Mutations in a minibinder against a DNA replication protein

The target was a DNA replication protein from Alphaproteobacteria.

Target sequence: MTAVQIPFNIPVREAFNAEDYLVTASNVEAVNWIDRWPDWRGVHCTILYGTRGCGKTHLSHVWQQKTGAKYGDLTQITTADLDQMPACLVLEDVDGLLTDIEQQEMLFHLYNWQKEKGGSLLLTAAQHPKHWSLSLPDLQSRMLAAISIEIGAPDDELLAAVIVKQFTDRQITVPQEVVNYLMLRIERSFAAARDIVSRIDTLALSRQRKITVPLVRNLLDDLPENEV

Starting binder sequence: MSYIEKILKSPNLSTYEMLLAQIELNEMKRAFKKKEDKEKIIEELKKLIKAFERSIKIRKEAGEDENSKDFKLLLYIYKQLQEFLKEVEQ

Predicted starting complex, target first:
Amino acid sequence: MTAVQIPFNIPVREAFNAEDYLVTASNVEAVNWIDRWPDWRGVHCTILYGTRGCGKTHLSHVWQQKTGAKYGDLTQITTADLDQMPACLVLEDVDGLLTDIEQQEMLFHLYNWQKEKGGSLLLTAAQHPKHWSLSLPDLQSRMLAAISIEIGAPDDELLAAVIVKQFTDRQITVPQEVVNYLMLRIERSFAAARDIVSRIDTLALSRQRKITVPLVRNLLDDLPENEV
Amino acid sequence: MSYIEKILKSPNLSTYEMLLAQIELNEMKRAFKKKEDKEKIIEELKKLIKAFERSIKIRKEAGEDENSKDFKLLLYIYKQLQEFLKEVEQ
């Protein structure tokens, strides 16, 4: 039998660094659990679930860097690939893929194979597995037996700290009143925080002015509403 | 100007101050990799560690649930500060 290349070399498009990840009240439980690996208390499968954002993907990448895990594509893995299974495997956004019975059957095989081989499996999803509406009962029981940990939505304190971090990465210390002002005006997303910090930095540099509430207010008043 | 002075003035760290401390820790790690002033890094680390110990003591004496998300965050960052101090002092 010839060795079969498993499709586990999917490129990670974002560079993730544990030093750049902010641990918050909403994710600290997940972070502590990931840090416990390989001691997952006799369970080989963990499911990180939560709303869209970089929190689930970010933490799965932290685990990948810690473990050497490979990212798999559940739609491309076949039974012939099982002999080449990596010791640590990440499957992202699995609940969106499990509407197809073939994907459910493959996940069931992967779960059992990793358990038998003493490997580890990390899954990410939008919702807790009790809400996945699975048609394969054996998979449903396995997913409910896995450790499921919620990563909560970003809160105001995290978003404020992200704004501070974005300025700090640029060697800028901003007054708290500027951070507070931005929190009242921008969309509450990491992308909006990165974008507005970049625009403020550019404006302040080009005009050789201090970053103050009046400067930031003028910038925000000049922006089209659908770009904020 | 650093956020450490703000953190040190707080007798019981808020969640936001914990996140600011995490940002400061990351900056110290970058400075350490650049082989910048090691003695200043150690001094600031010890100040942060004392602030976290004070906050932990206050919360324990107040009977706060150690399994709460806020207390878990406090303990997590405290551990990170201690581990980095050990690394820098070696």

All structures and binding effects described here were computed, and none was measured.

1. The first round combined S2T and Y3F. Binder Ser2, in a loop, had no lasting contact, while Tyr3, in helix 1, lay against target Val164. The variant was a poorer predicted binder, so the starting design remained the incumbent. Neither new residue held a contact, and binder Tyr16 lost its hydrogen bond to target Gln176. The Tyr3 hydroxyl may have helped seat this region.

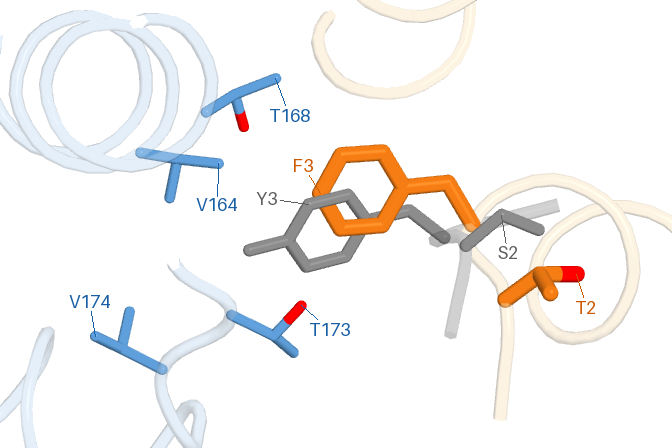
S2T and Y3F are shown with target Val164, Thr168 and Val174 (old side chains gray, new ones orange, target residues blue). The close-ups each come from a single predicted structure, whose polar contacts are dashed; the text follows the consensus of the predictions, so the two can differ.

2. Y16K, N26D and K33P altered helix 2. Tyr16 had covered target Ala160 and Ala161 and hydrogen-bonded to Gln176, while binder Asn26 and Lys33 engaged the backbone and carboxylate, respectively, of target Glu19. Predicted affinity decreased sharply. The binder shifted, Lys16 reached only target Glu157, and both Glu19 bonds disappeared. Ring loss, charge repulsion and a helix-breaking proline could each have contributed.

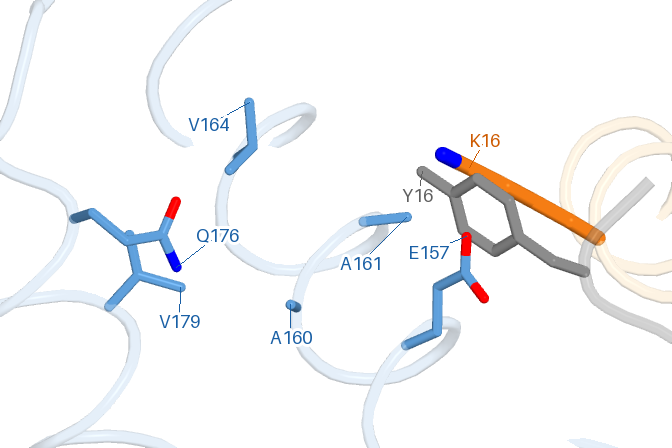
Y16K is shown with target Glu157, Ala160, Ala161 and Gln176.

3. Y3F and Y16F removed the hydroxyls from the tyrosines contacting target Val164 and Gln176, respectively. The pair was inferior by the score. Both rings still met the target, but Phe16 could not hydrogen-bond to Gln176, suggesting that aromatic packing was only part of tyrosine's contribution.

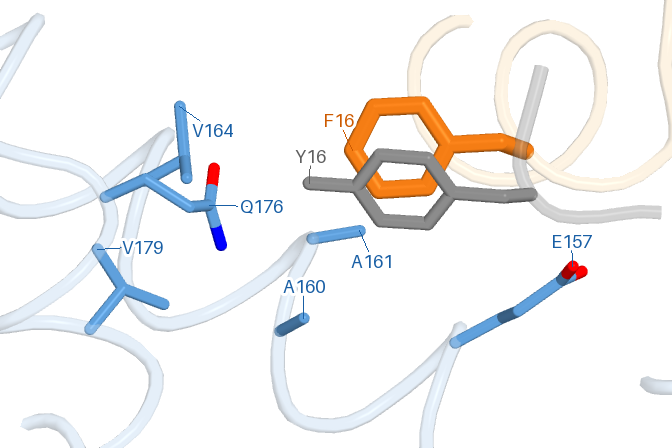
Y16F is shown with target Ala160, Ala161 and Gln176.

4. A31Q replaced a helix 2 alanine that had no stable target contact. The mutation was predicted to be beneficial and was carried forward. Gln31 also stayed off the target, but binder Leu73 gained target Ala25 and Val28, and binder Glu27 left target Thr168 and the like-charged Asp169. The benefit was presumably indirect.

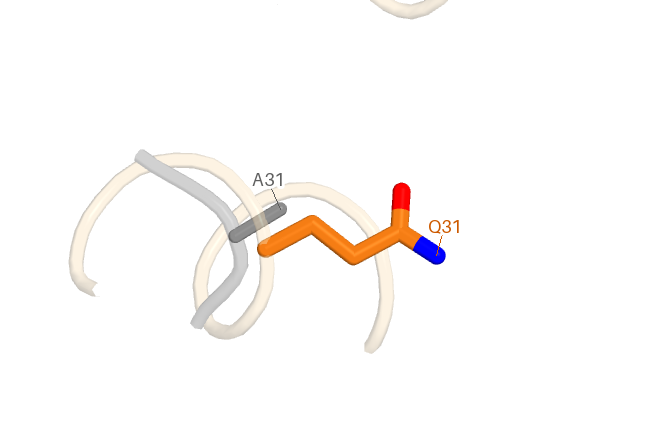
A31Q is shown with no target residue near enough to draw.

5. Q22M and N26H in helix 2 accompanied K69S in helix 4. Gln22 had rested on target Leu22 and Val23, hydrogen-bonding to the latter's backbone; Asn26 now only grazed target Glu19, and Lys69 touched target Ala25. The variant was a much poorer predicted binder. Ser69 kept its contact, but the binder moved, bringing His26 onto target Phe190 and Tyr16 off target Ala160 and Ala161. Methionine's inability to make the glutamine's hydrogen bond was one plausible cause.

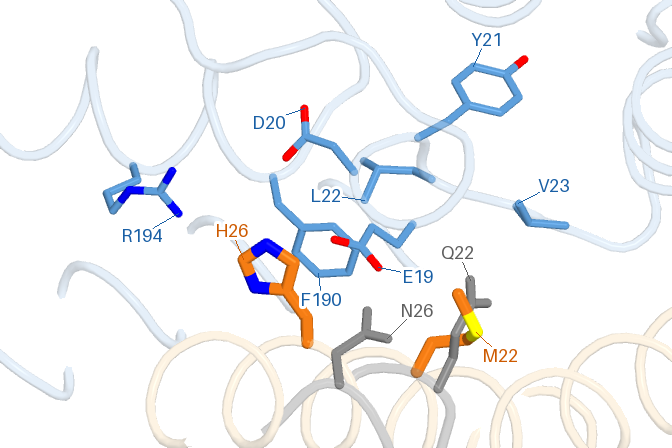
Q22M and N26H are shown with target Glu19, Leu22, Val23 and Phe190.

6. N26D, K69M and L73I changed residues lying, respectively, near target Glu19, on Ala25, and across Val23, Thr24, Ala25 and Val28. The set was predicted to be strongly deleterious. No reliable binding geometry emerged, so repulsion between Asp26 and target Glu19, or a poor fit of the β-branched Ile73, remained conjecture.

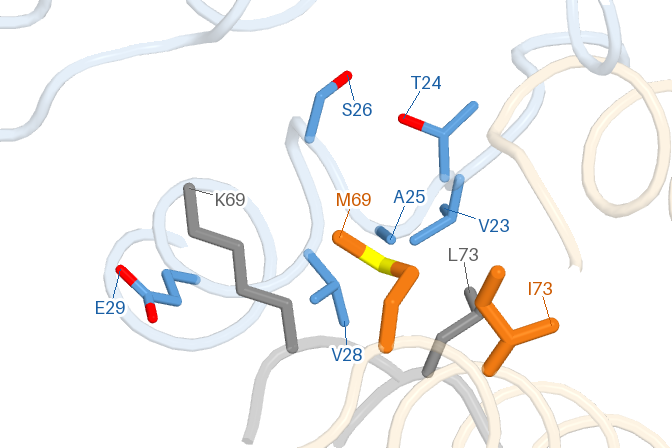
K69M and L73I are overlaid on the incumbent's pose, with target Val23, Thr24, Ala25 and Val28.

7. K69L and D70M made two helix 4 positions hydrophobic; Lys69 had contacted target Ala25, which Asp70 merely brushed. Predicted affinity decreased. Leu69 met target Ala25 and Glu29, Met70 found no partner, and binder Leu73 lost target Ala25 and Val28. The new side chains may have disturbed neighboring packing while burying little surface themselves.

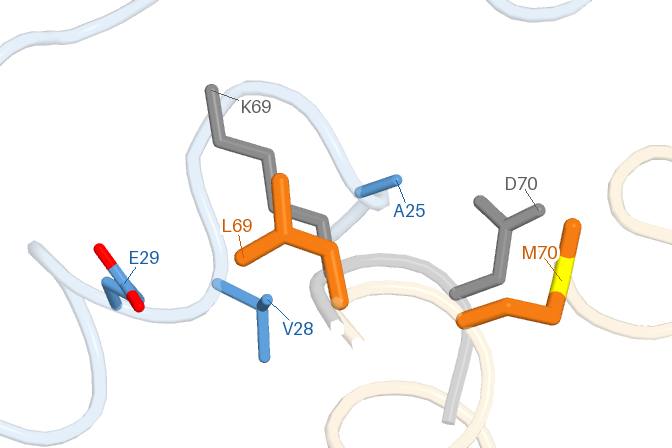
K69L and D70M are shown with target Ala25, Val28 and Glu29.

8. L20I, E24F and K33R fell in helix 2, where Leu20 touched target Val164, Glu24 had no lasting contact, and Lys33 formed a salt bridge with target Glu19. Superior by the score, this variant became the incumbent. Ile20 and Arg33 kept those interactions, and Phe24 stayed off the target. Binder Tyr3 gained packing and a backbone hydrogen bond at target Gln176, and binder Glu27 regained target Thr168. Better seating was a possible explanation, though no single mutation could be credited.

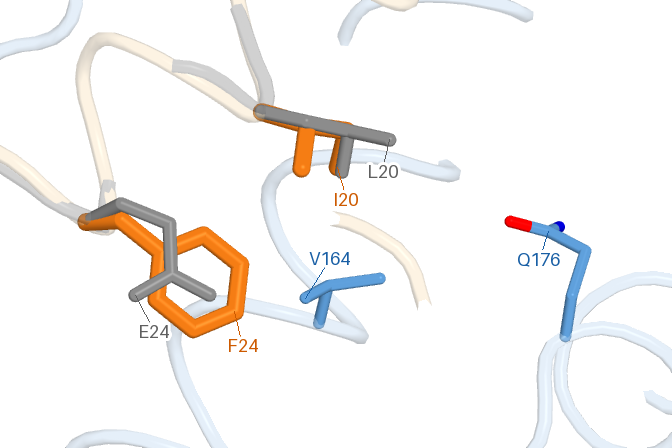
L20I and E24F are shown with target Val164 and Gln176.

9. E27G removed a helix 2 side chain that leaned on target Thr168. The mutation was predicted to be neutral and was not retained. Gly27 made no stable contact, implying that this packing contributed little.

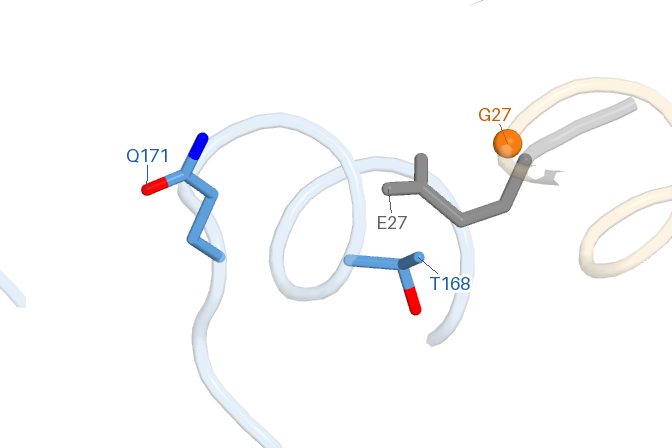
E27G is shown with target Thr168 and Gln171.

10. Y16G was paired with K72E. Tyr16 had spanned target Glu157, Ala160, Ala161 and Gln176, whereas Lys72, in helix 4, skimmed target Val28 and Glu29. The variant was far inferior by the score. Gly16 contacted nothing, and binder Tyr3 lost its hydrogen bonds to the target backbone at Val174 and Gln176. These losses probably outweighed Glu72's packing against target Val28 and hydrogen bond to Asn32.

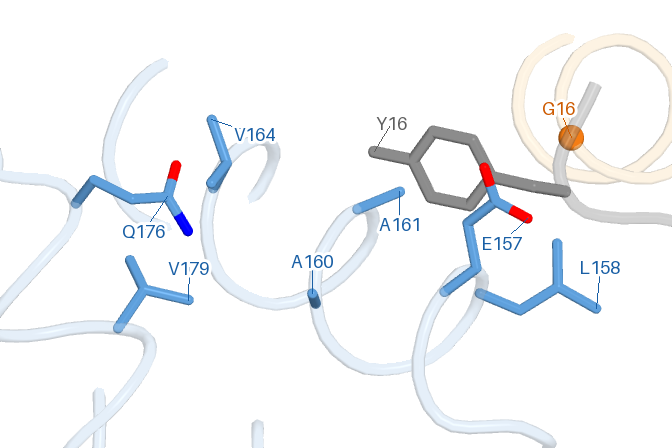
Y16G is shown with target Glu157, Ala160, Ala161 and Gln176.

11. I20M lengthened a helix 2 side chain resting on target Val164. A large decrease in predicted affinity followed. Met20 additionally reached target Ala161, but binder Tyr3 lost its bond to the target Gln176 backbone. The site seemed to suit branched leucine or isoleucine better than a longer, flexible chain.

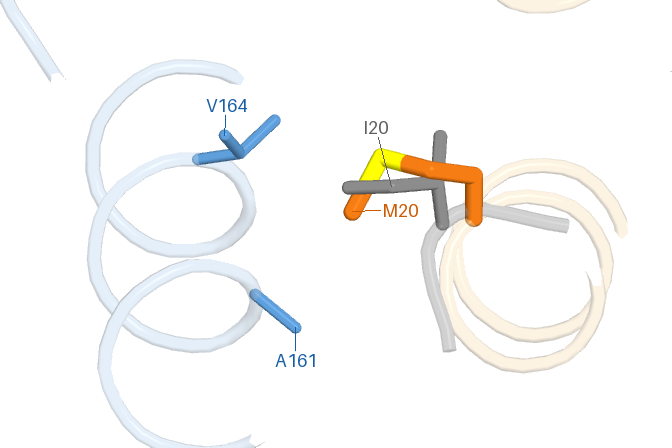
I20M is shown with target Ala161 and Val164.

12. K69A shortened the helix 4 lysine lying on target Ala25. Predicted affinity was essentially unchanged, and the incumbent stood. Ala69 preserved the contact, so neither lysine's length nor its charge appeared necessary.

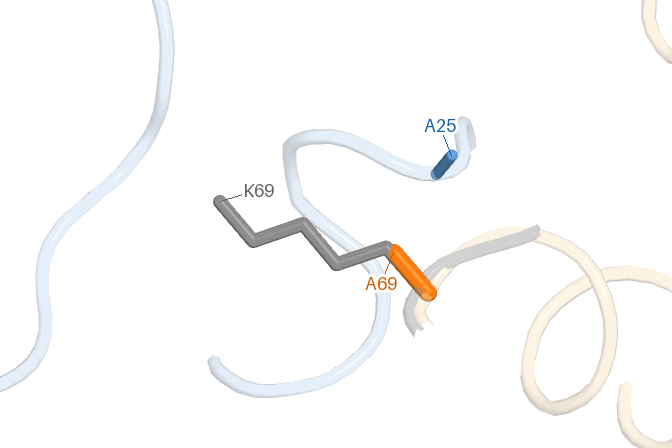
K69A is shown with target Ala25.

13. Q22V replaced the glutamine that lay on target Leu22 and hydrogen-bonded to the target Val23 backbone. This single mutation gave a far poorer predicted binder, which could not be reliably placed on the target. Valine lacks both the reach and the amide for that bond, consistent with Gln22 serving as an anchor.

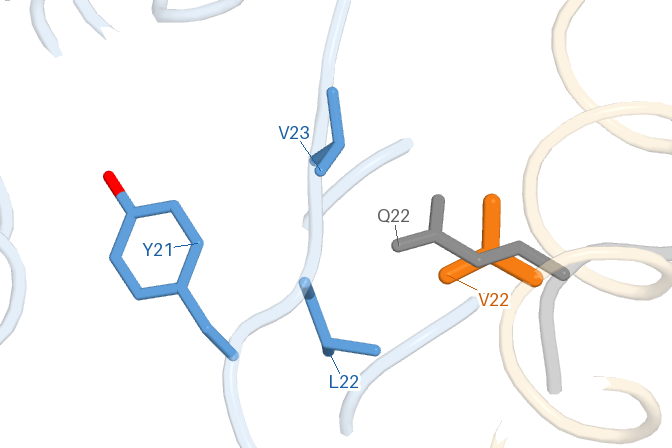
Q22V is shown with target Tyr21, Leu22 and Val23.

14. Y3W enlarged the helix 1 residue that contacted target Val164 and hydrogen-bonded to the backbone of target Val174 and Gln176. It was predicted to be highly deleterious. Trp3 kept the packing and the Val174 bond but lost the Gln176 bond, and binder Tyr16 left target Glu157. The indole probably could not reproduce the hydroxyl's geometry, although these modest changes only partly explained so large an effect.

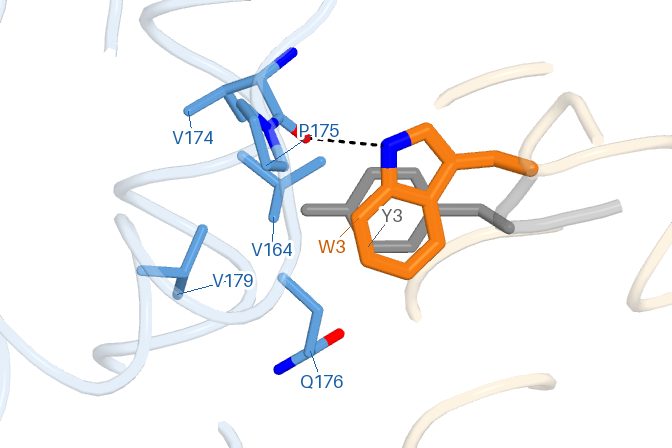
Y3W is shown with target Val164, Val174 and Gln176.

15. I23V and N26Q altered the middle of helix 2. Ile23 had contacted target Ala161, Val164, Lys165 and Thr168, while Asn26 scarcely reached target Glu19. Predicted affinity increased, and both mutations were kept. Binder Val23 sat against target Leu22, Lys165 and Thr168, and binder Ile20 gained target Ala161. Gln26 hydrogen-bonded to target Lys165 and the Tyr21 backbone. Its longer reach plausibly helped, but the mutations were not tested separately.

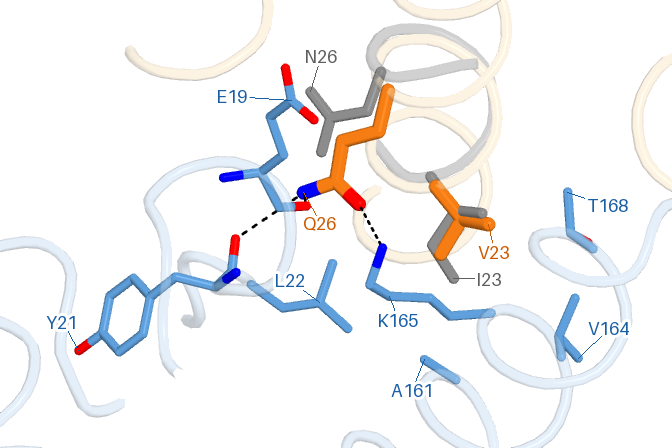
I23V and N26Q are shown with target Tyr21, Leu22, Lys165 and Thr168.

16. Q22N, R30N and K72E changed the residues that, respectively, bonded to the target Val23 backbone, formed a salt bridge with target Asp169, and touched target Val28. The combination was markedly inferior by the score and yielded no dependable model of the complex. The shorter amide at position 22 may have fallen short of the backbone, though the two charge changes could also have mattered.

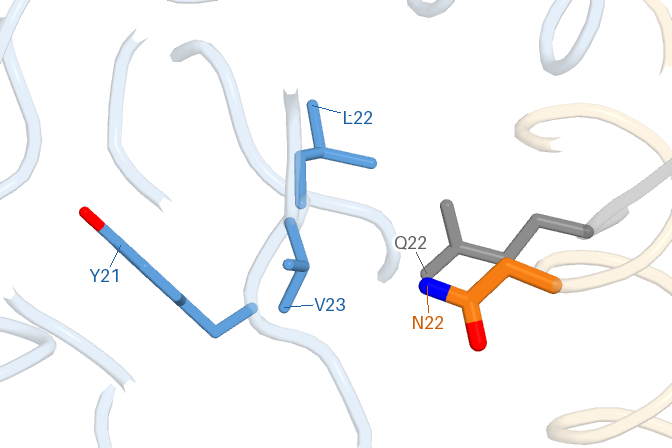
Q22N is shown with target Tyr21, Leu22 and Val23.

The best design came from round 15 and carried L20I, I23V, E24F, N26Q, A31Q and K33R. It was a far better predicted binder than the starting design, with a confidently modelled interface.

Final binder sequence: MSYIEKILKSPNLSTYEMLIAQVFLQEMKRQFRKKEDKEKIIEELKKLIKAFERSIKIRKEAGEDENSKDFKLLLYIYKQLQEFLKEVEQ

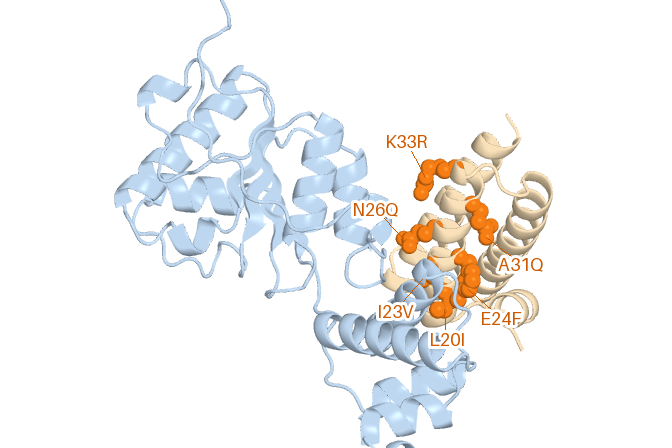
The final complex is shown with the target pale blue, the binder pale orange and the mutated side chains as orange spheres.

Overall, the predictions favored a binder that combined close packing with hydrogen bonds to the target backbone: Tyr3 to target Val174 and Gln176, Gln22 to target Val23, and Gln26 to target Tyr21. They also favored tyrosine at binder position 16, covering target Ala160 and Ala161 while bonding to Gln176. Aliphatic binder residues Leu19, Ile20 and Val23 filled the center, and Leu73 and Tyr76 covered the patch around target Val23. Binder Arg30 and Arg33 paired with target Asp169 and Glu19, although their individual contributions were not isolated, and positions 27 and 69 tolerated small residues. The predictions disfavored tryptophan at binder position 3, methionine at 20 and valine at 22, as well as every combination that replaced Tyr3, Tyr16 or Gln22 or put aspartate at 26.